# A minibinder against an MmpS family membrane protein

The target is an MmpS family membrane protein from Mycobacteriales.

Target sequence: MSAASETSAAAQPTGASVGTATMEVTGGSAPVTIRYRINGGPETTETSVTLPWSKDYTVYNEVPSSVSVTGGGEVTCTIMMGRSLVSYKTETNPTCEFAYYG

Starting binder: QRIFRLRFGDLDRPVVIERLSVSPERKGGRRYASAVVTYREADGSDVQTLELDQNEYRRLTIELIQ

Modelled complex:
């Protein structure tokens, strides 16, 4: 069974999981390019993305993750950890970044 | 649009968040975060800014309520 071959190509952090976060990109009136990095892993680029867009990920203590957007004019990036807001910007070409510090 | 409960020290109010940036810091070999929060009270028009060092950021909570 090779369904688990979805790899976190980057090494997993060595600490215990803190929880789950969601990064979101909304707004804009045209498709965007989204670049994101999860837990120190490789940067992933998605082009011609129709908003809204989101991605859930696991949070580890002191390990940052980020999302950057280009195109689409003024767009909003948001990171939520559960019900807590931990990053939020509405501007042209925003970057939202978050790391949990316990 | 969205309403959050902002809690920090004696502040405990429903707000609209305009911007929240969290920045990593290092001190004494440990990692910390600092933050800048720009918000409006839900029933007010004036924008307020909190600039929080690592100790203050730990006491900040912004929780979605609507």

All structures and binding outcomes here are computational predictions, and none has been measured.

## The target's Leu85 patch and its surroundings

Trial 1 swaps Ile62Val in a binder strand, where isoleucine packs on target Leu85 and shares a backbone hydrogen bond with it. Due to this swap, the predicted interaction is reinforced, and the variant becomes the running best. Valine keeps both contacts, while binder Arg2 loses its salt bridge to target Glu24, so the contacts do not explain the gain.

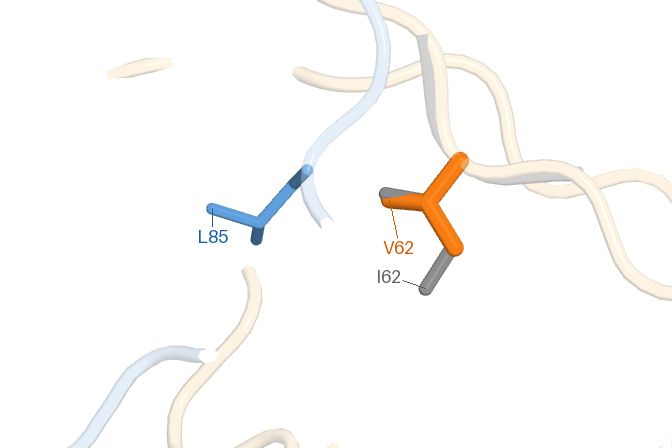
Ile62Val beside target Leu85, with the old side chain gray, the new one orange and target residues blue. Only one of the repeated predictions is pictured each time, with dashes for its possible hydrogen bonds; the description keeps to bonds found in a majority of the models.

Trial 2, Phe4Asn, replaces a ring in the binder's first strand that also rests on target Leu85. In this binder, the swap reduces predicted binding. Asparagine scarcely reaches the leucine, and binder Leu64 loses a hydrogen bond to target Arg83. A small polar group probably covers this greasy patch poorly.

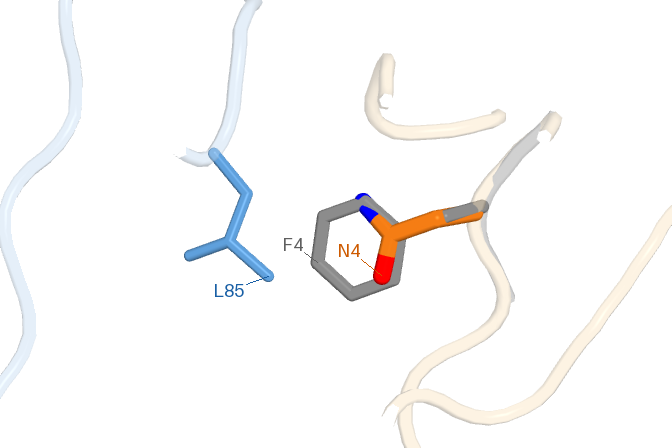
Phe4Asn beside target Leu85.

Trial 3 combines Pro24Tyr, Ala33Val and Val62Met, at strand positions touching target Glu97, Tyr101 and Leu85, respectively. The modelled binder is far inferior to the running best. Tyr24 adds contacts with target Phe98 and Ala99, and Val33 stays on Tyr101, but Met62 retains only its backbone bond. Lost Leu85 packing may contribute, though no swap is isolated.

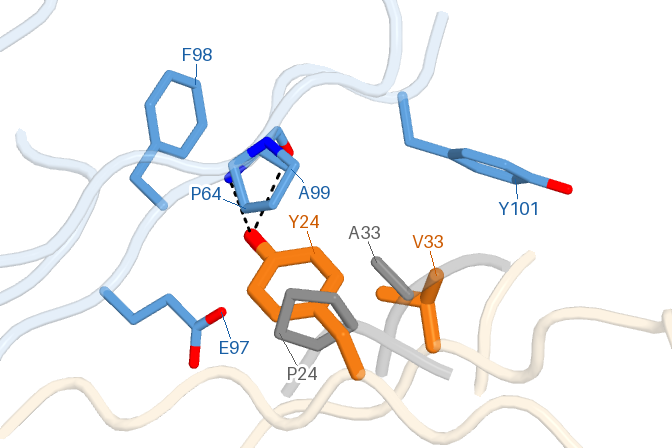
Pro24Tyr and Ala33Val with target Pro64, Glu97, Phe98, Ala99 and Tyr101.

Trial 4 makes Arg19Ala, Val22Leu and Arg58Ala. Binder Arg19 forms a salt bridge with target Glu91 and lies against the like-charged Lys89, Val22 grazes target Val86 and Glu97, and helical Arg58 rests on target Tyr101. If these swaps are introduced, the predicted verdict is impairment. Leu22 reaches target Phe98, but both alanines forfeit the arginines' contacts, and either loss could matter.

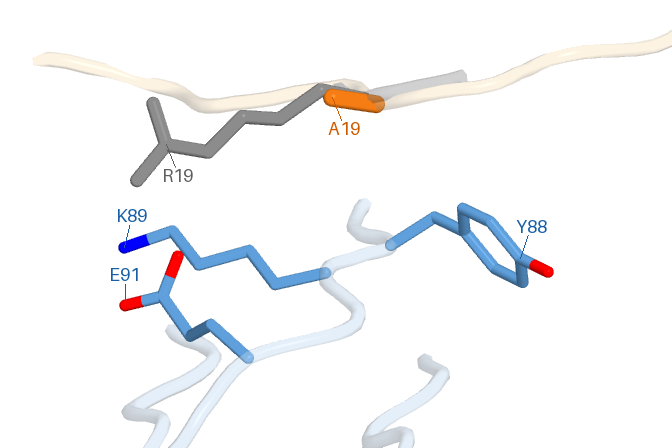
Arg19Ala with target Tyr88, Lys89 and Glu91.

Trial 5, Ile17Tyr, alters a residue of the binder's second strand that packs on target Leu85. The swap is expected to weaken the complex greatly. Tyrosine touches both Leu85 and target Tyr88, so lost contact is not the explanation; the ring may be too bulky here.

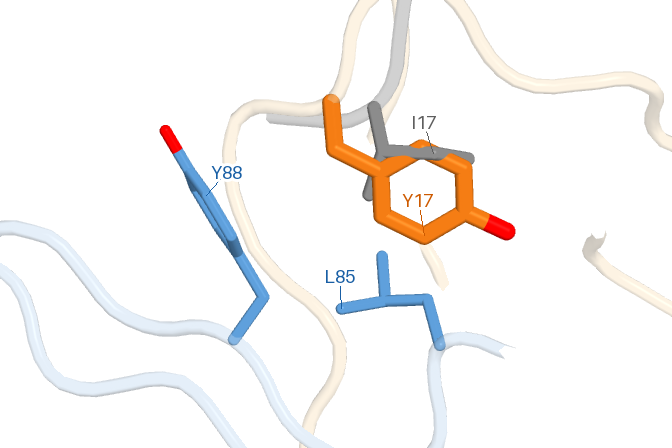
Ile17Tyr with target Leu85 and Tyr88.

## The target's C-terminal tail and neighboring strands

Trial 6, Tyr57Val, changes a helix residue that only brushes target Phe98, Ala99 and Tyr101. The predicted interaction is essentially undisturbed, and the running best stays. Valine makes no lasting contact, suggesting that tyrosine contributes little in this design.

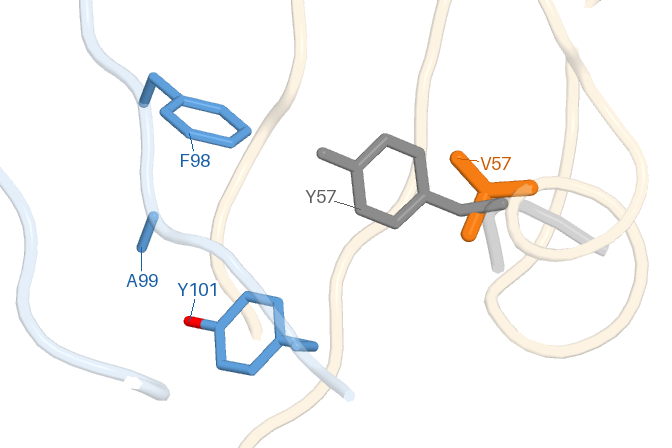
Tyr57Val with target Phe98, Ala99 and Tyr101.

Trial 7, Arg19Val, changes only the arginine that meets target Lys89 and Glu91. In this binder, the swap reduces computed binding. Valine, like alanine earlier, merely grazes target Tyr88. Arginine's reach and salt bridge apparently outweigh any repulsion from Lys89.

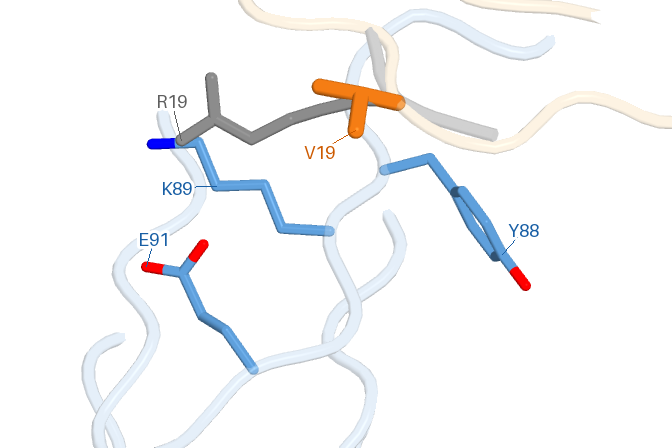
Arg19Val with target Tyr88, Lys89 and Glu91.

Trial 8 combines Ser21Asp, Val62Thr and Glu63Met. Binder Ser21 skims target Lys89, Val62 pairs with Leu85, and Glu63 packs on target Arg83 and forms a salt bridge with it. The result is predicted to be far inferior to the running best. The binder adopts a different pose, with Asp21 still skimming Lys89 but Thr62 and Met63 disengaged. Losing a hydrophobic side chain and a charge pair together plausibly frees this strand.

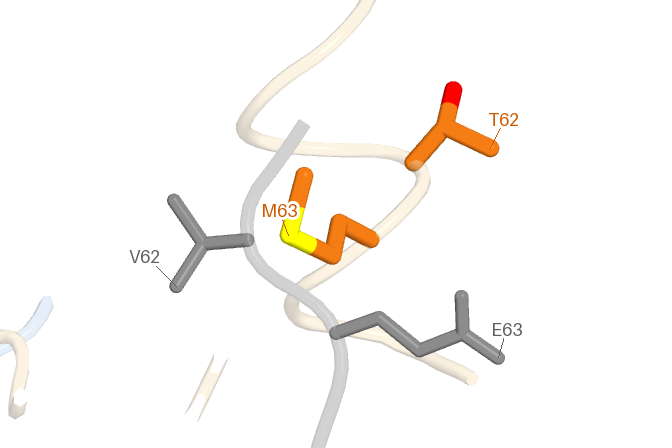
Val62Thr and Glu63Met, with the old binder laid onto the new pose and no target residue close enough to draw.

Trial 9, Arg58Lys, replaces the helix arginine lying on target Tyr101. If it is introduced, the predicted verdict is no real change, and the running best stands. Lysine only brushes target Gly102, so arginine's packing seems dispensable.

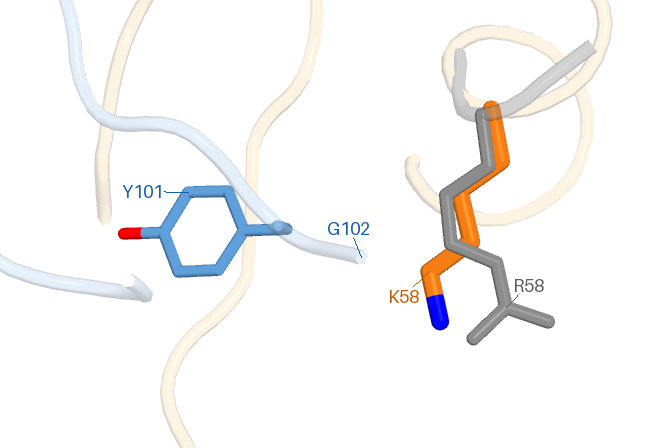
Arg58Lys with target Tyr101 and Gly102.

Trial 10, Phe4Leu, revisits the ring on target Leu85. The swap is expected to leave the complex about as stable, and it is not kept. Leucine preserves the packing that asparagine lost, suggesting that hydrophobic bulk matters more than aromaticity.

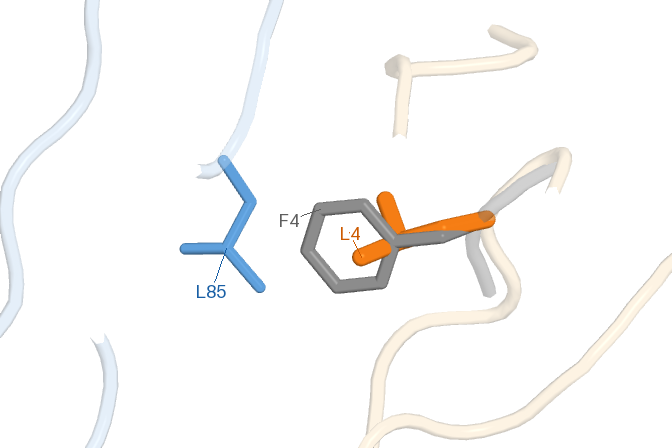
Phe4Leu beside target Leu85.

Trial 11, Arg31Pro, changes a residue of the binder's third strand that leans on target Tyr101. Due to this swap, the modelled interaction is reinforced, giving a new running best. Proline packs on target Glu62 as well as Tyr101. Binder Pro24 gains target Phe98, while Tyr57 now packs on Tyr101 and hydrogen-bonds to the target's Ala99 backbone. Proline's rigidity may help seat the binder against the tail.

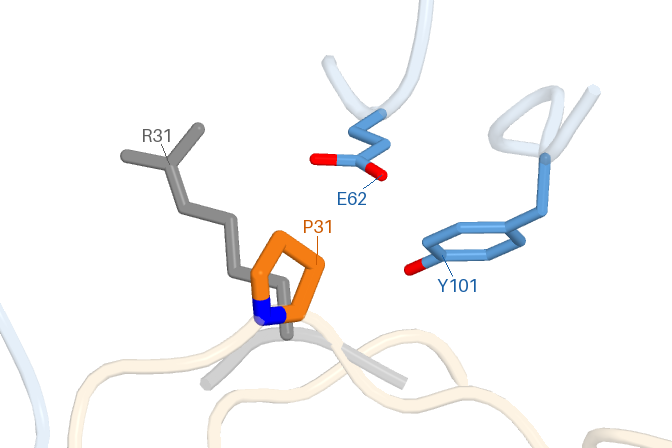
Arg31Pro with target Glu62 and Tyr101, the old binder laid onto the new pose.

## The binder's sheet and helix

Trial 12, Ile17Phe, returns to the isoleucine on target Leu85. In this binder, the swap sharply reduces predicted binding. No reliable pose emerges, so new contacts cannot be read. Together with the tyrosine result, this implicates the large ring rather than the hydroxyl.

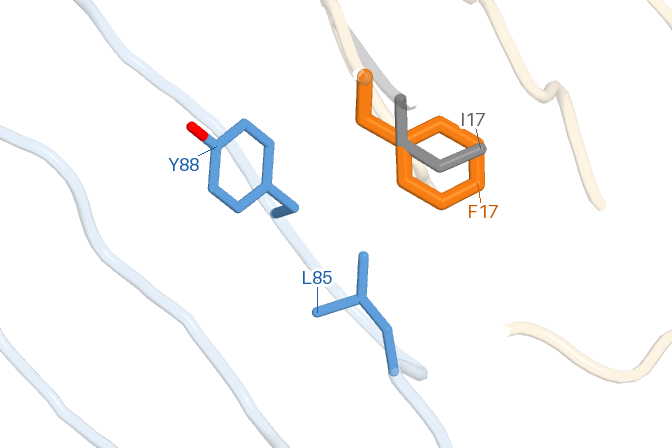
Ile17Phe with target Leu85 and Tyr88.

Trial 13 combines Phe4Tyr, Asp10Glu and Gln54His. Binder Phe4 now touches target Met80 and Leu85, while Asp10 in a loop and Gln54 in the helix make no lasting contact. The variant is predicted to be superior to the running best, and all three swaps carry forward. Tyr4 keeps only Leu85, Glu10 stays free, and binder Pro24 loses target Phe98. His54 packs on target Tyr101, a plausible source of the gain, although no trial isolates it.

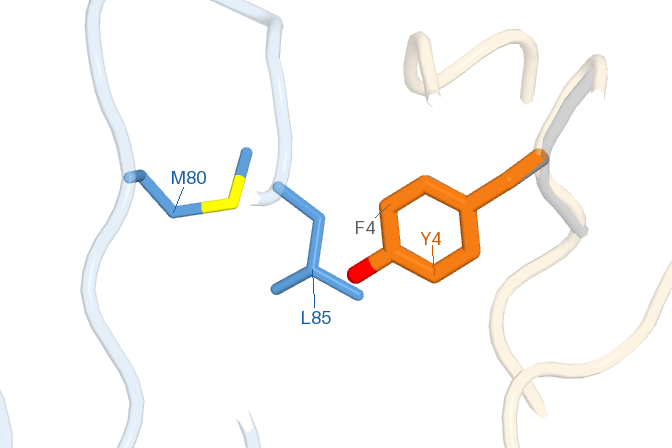
Phe4Tyr with target Met80 and Leu85.

Trial 14 makes Ile17Val, Glu18Ala and Arg58Lys. Binder Ile17 rests on target Leu85, Glu18 grazes Tyr88, and Arg58 packs on Tyr101 and now hydrogen-bonds to the Gly102 backbone. With these swaps, the computed verdict is little change, and none is kept. Each replacement preserves its predecessor's contacts, consistent with position 17 accepting compact, branched side chains.

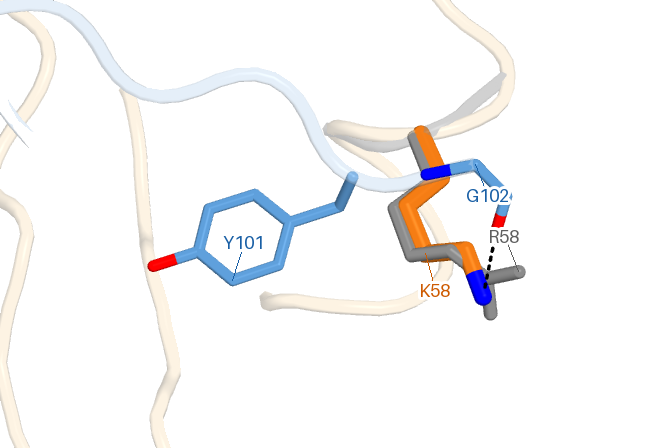
Arg58Lys with target Tyr101 and Gly102.

Trial 15, Tyr57Glu, replaces the tyrosine now engaged with target Ala99 and Tyr101. The swap is expected to weaken the complex severely. Glutamate makes no lasting contact, and binder Pro24 leaves target Pro64, Glu97 and Ala99, despite added packing elsewhere by binder Ile17 and Leu64. Valine was tolerated before Tyr57 engaged the tail, so the cost may reflect that newer role, the negative charge, or both.

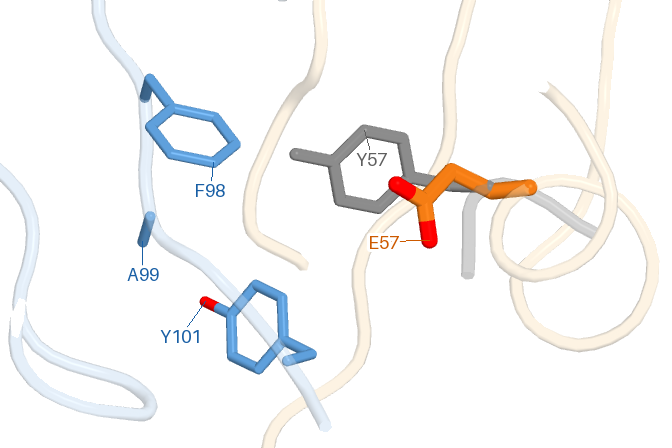
Tyr57Glu with target Phe98, Ala99 and Tyr101.

Trial 16, Pro24Lys, changes the proline nestled against target Pro64, Glu97 and Ala99. Due to this swap, the predicted interaction is undermined. Lysine gains a salt bridge with Glu97 but leaves Ala99, and binder Tyr32 and Tyr57 lose their hold on the tail. Proline's compact shape probably supports its neighbors' contacts.

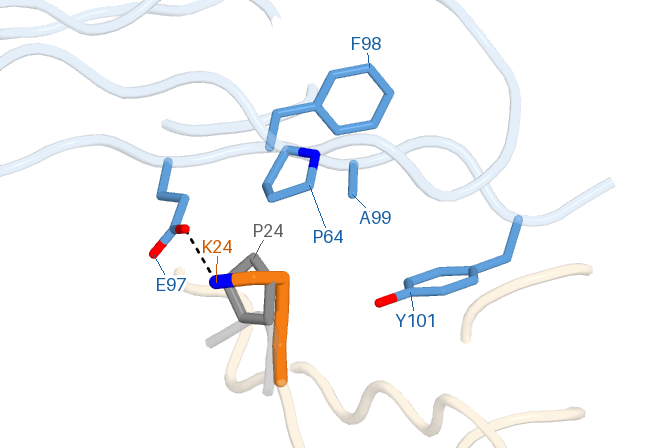
Pro24Lys with target Pro64, Glu97, Phe98, Ala99 and Tyr101.

## Target Gly102 and Arg83

Trial 17 makes Arg58Lys alone, at the arginine touching target Tyr101 and Gly102. In this binder, the swap hardly alters predicted binding and is set aside. Lysine keeps the Tyr101 packing without the Gly102 hydrogen bond, which thus appears optional.

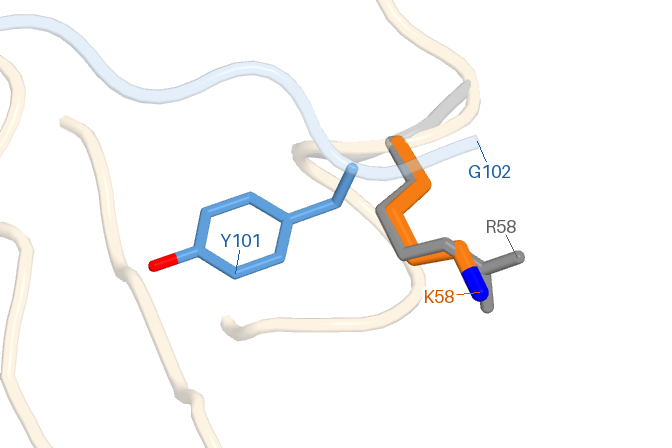
Arg58Lys with target Tyr101 and Gly102.

Trial 18, Leu64Tyr, changes a binder strand residue that hydrogen-bonds through its backbone to target Arg83. The modelled binder is on par with the running best, which stays. Tyrosine keeps the same bonding, presumably because it depends little on the side chain.

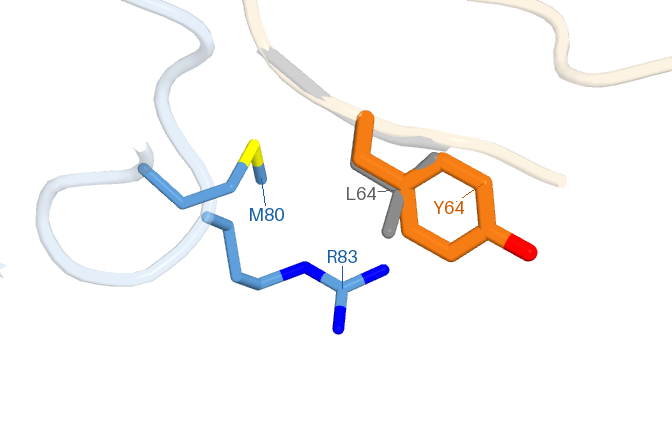
Leu64Tyr with target Met80 and Arg83.

Trial 19, Arg58Leu, removes the charge from the residue touching target Tyr101 and Gly102. If it is introduced, the predicted verdict is essentially no change, and it is not kept. Leucine packs on Tyr101 without bonding to Gly102, suggesting that positive charge is unnecessary here.

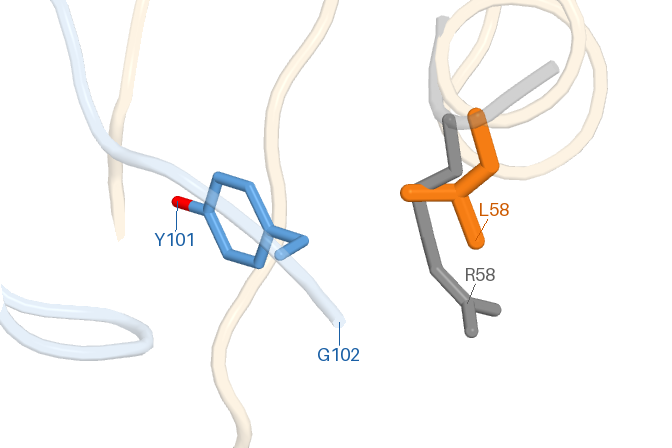
Arg58Leu with target Tyr101 and Gly102.

## The whole interface

The overall best comes from trial 13 and carries Phe4Tyr, Asp10Glu, Arg31Pro, Gln54His and Ile62Val. Its interface is modelled with confidence, and it is predicted to bind far better than the starting design.

Final binder: QRIYRLRFGELDRPVVIERLSVSPERKGGRPYASAVVTYREADGSDVQTLELDHNEYRRLTVELIQ

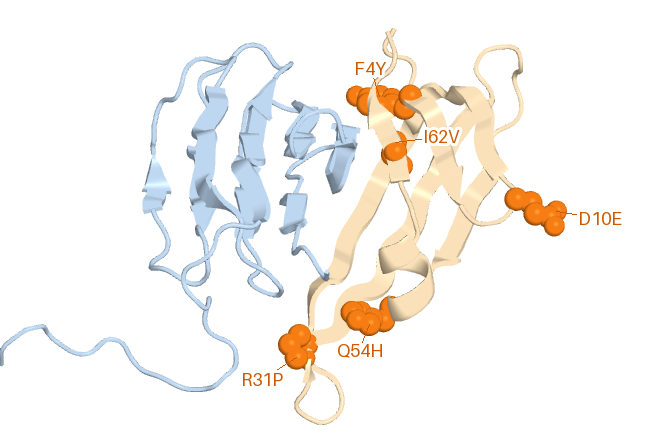
The final complex, with the target pale blue, the binder pale orange and side chains that differ from the start as orange spheres.

Around target Leu85, the predictions favor well-fitted hydrophobic side chains: phenylalanine, leucine or tyrosine at binder position 4, isoleucine or valine at 17, and valine at 62. The backbones of binder residues 20, 62 and 64 pair with target Tyr88, Leu85 and Arg83. Flanking this patch, the predictions favor binder Arg19 facing target Glu91 and, less certainly, binder Glu63 facing target Arg83.

At the target's tail, they favor prolines at binder positions 24 and 31, with Tyr57 and possibly His54 against target Tyr101. Binder position 58 accepts arginine, lysine or leucine, and 64 accepts leucine or tyrosine.

The predictions argue against aromatic rings at binder position 17, asparagine at 4, short uncharged side chains at 19, lysine at 24 and glutamate at 57. An added contact or salt bridge can still accompany weaker predicted binding, particularly when neighboring residues lose theirs.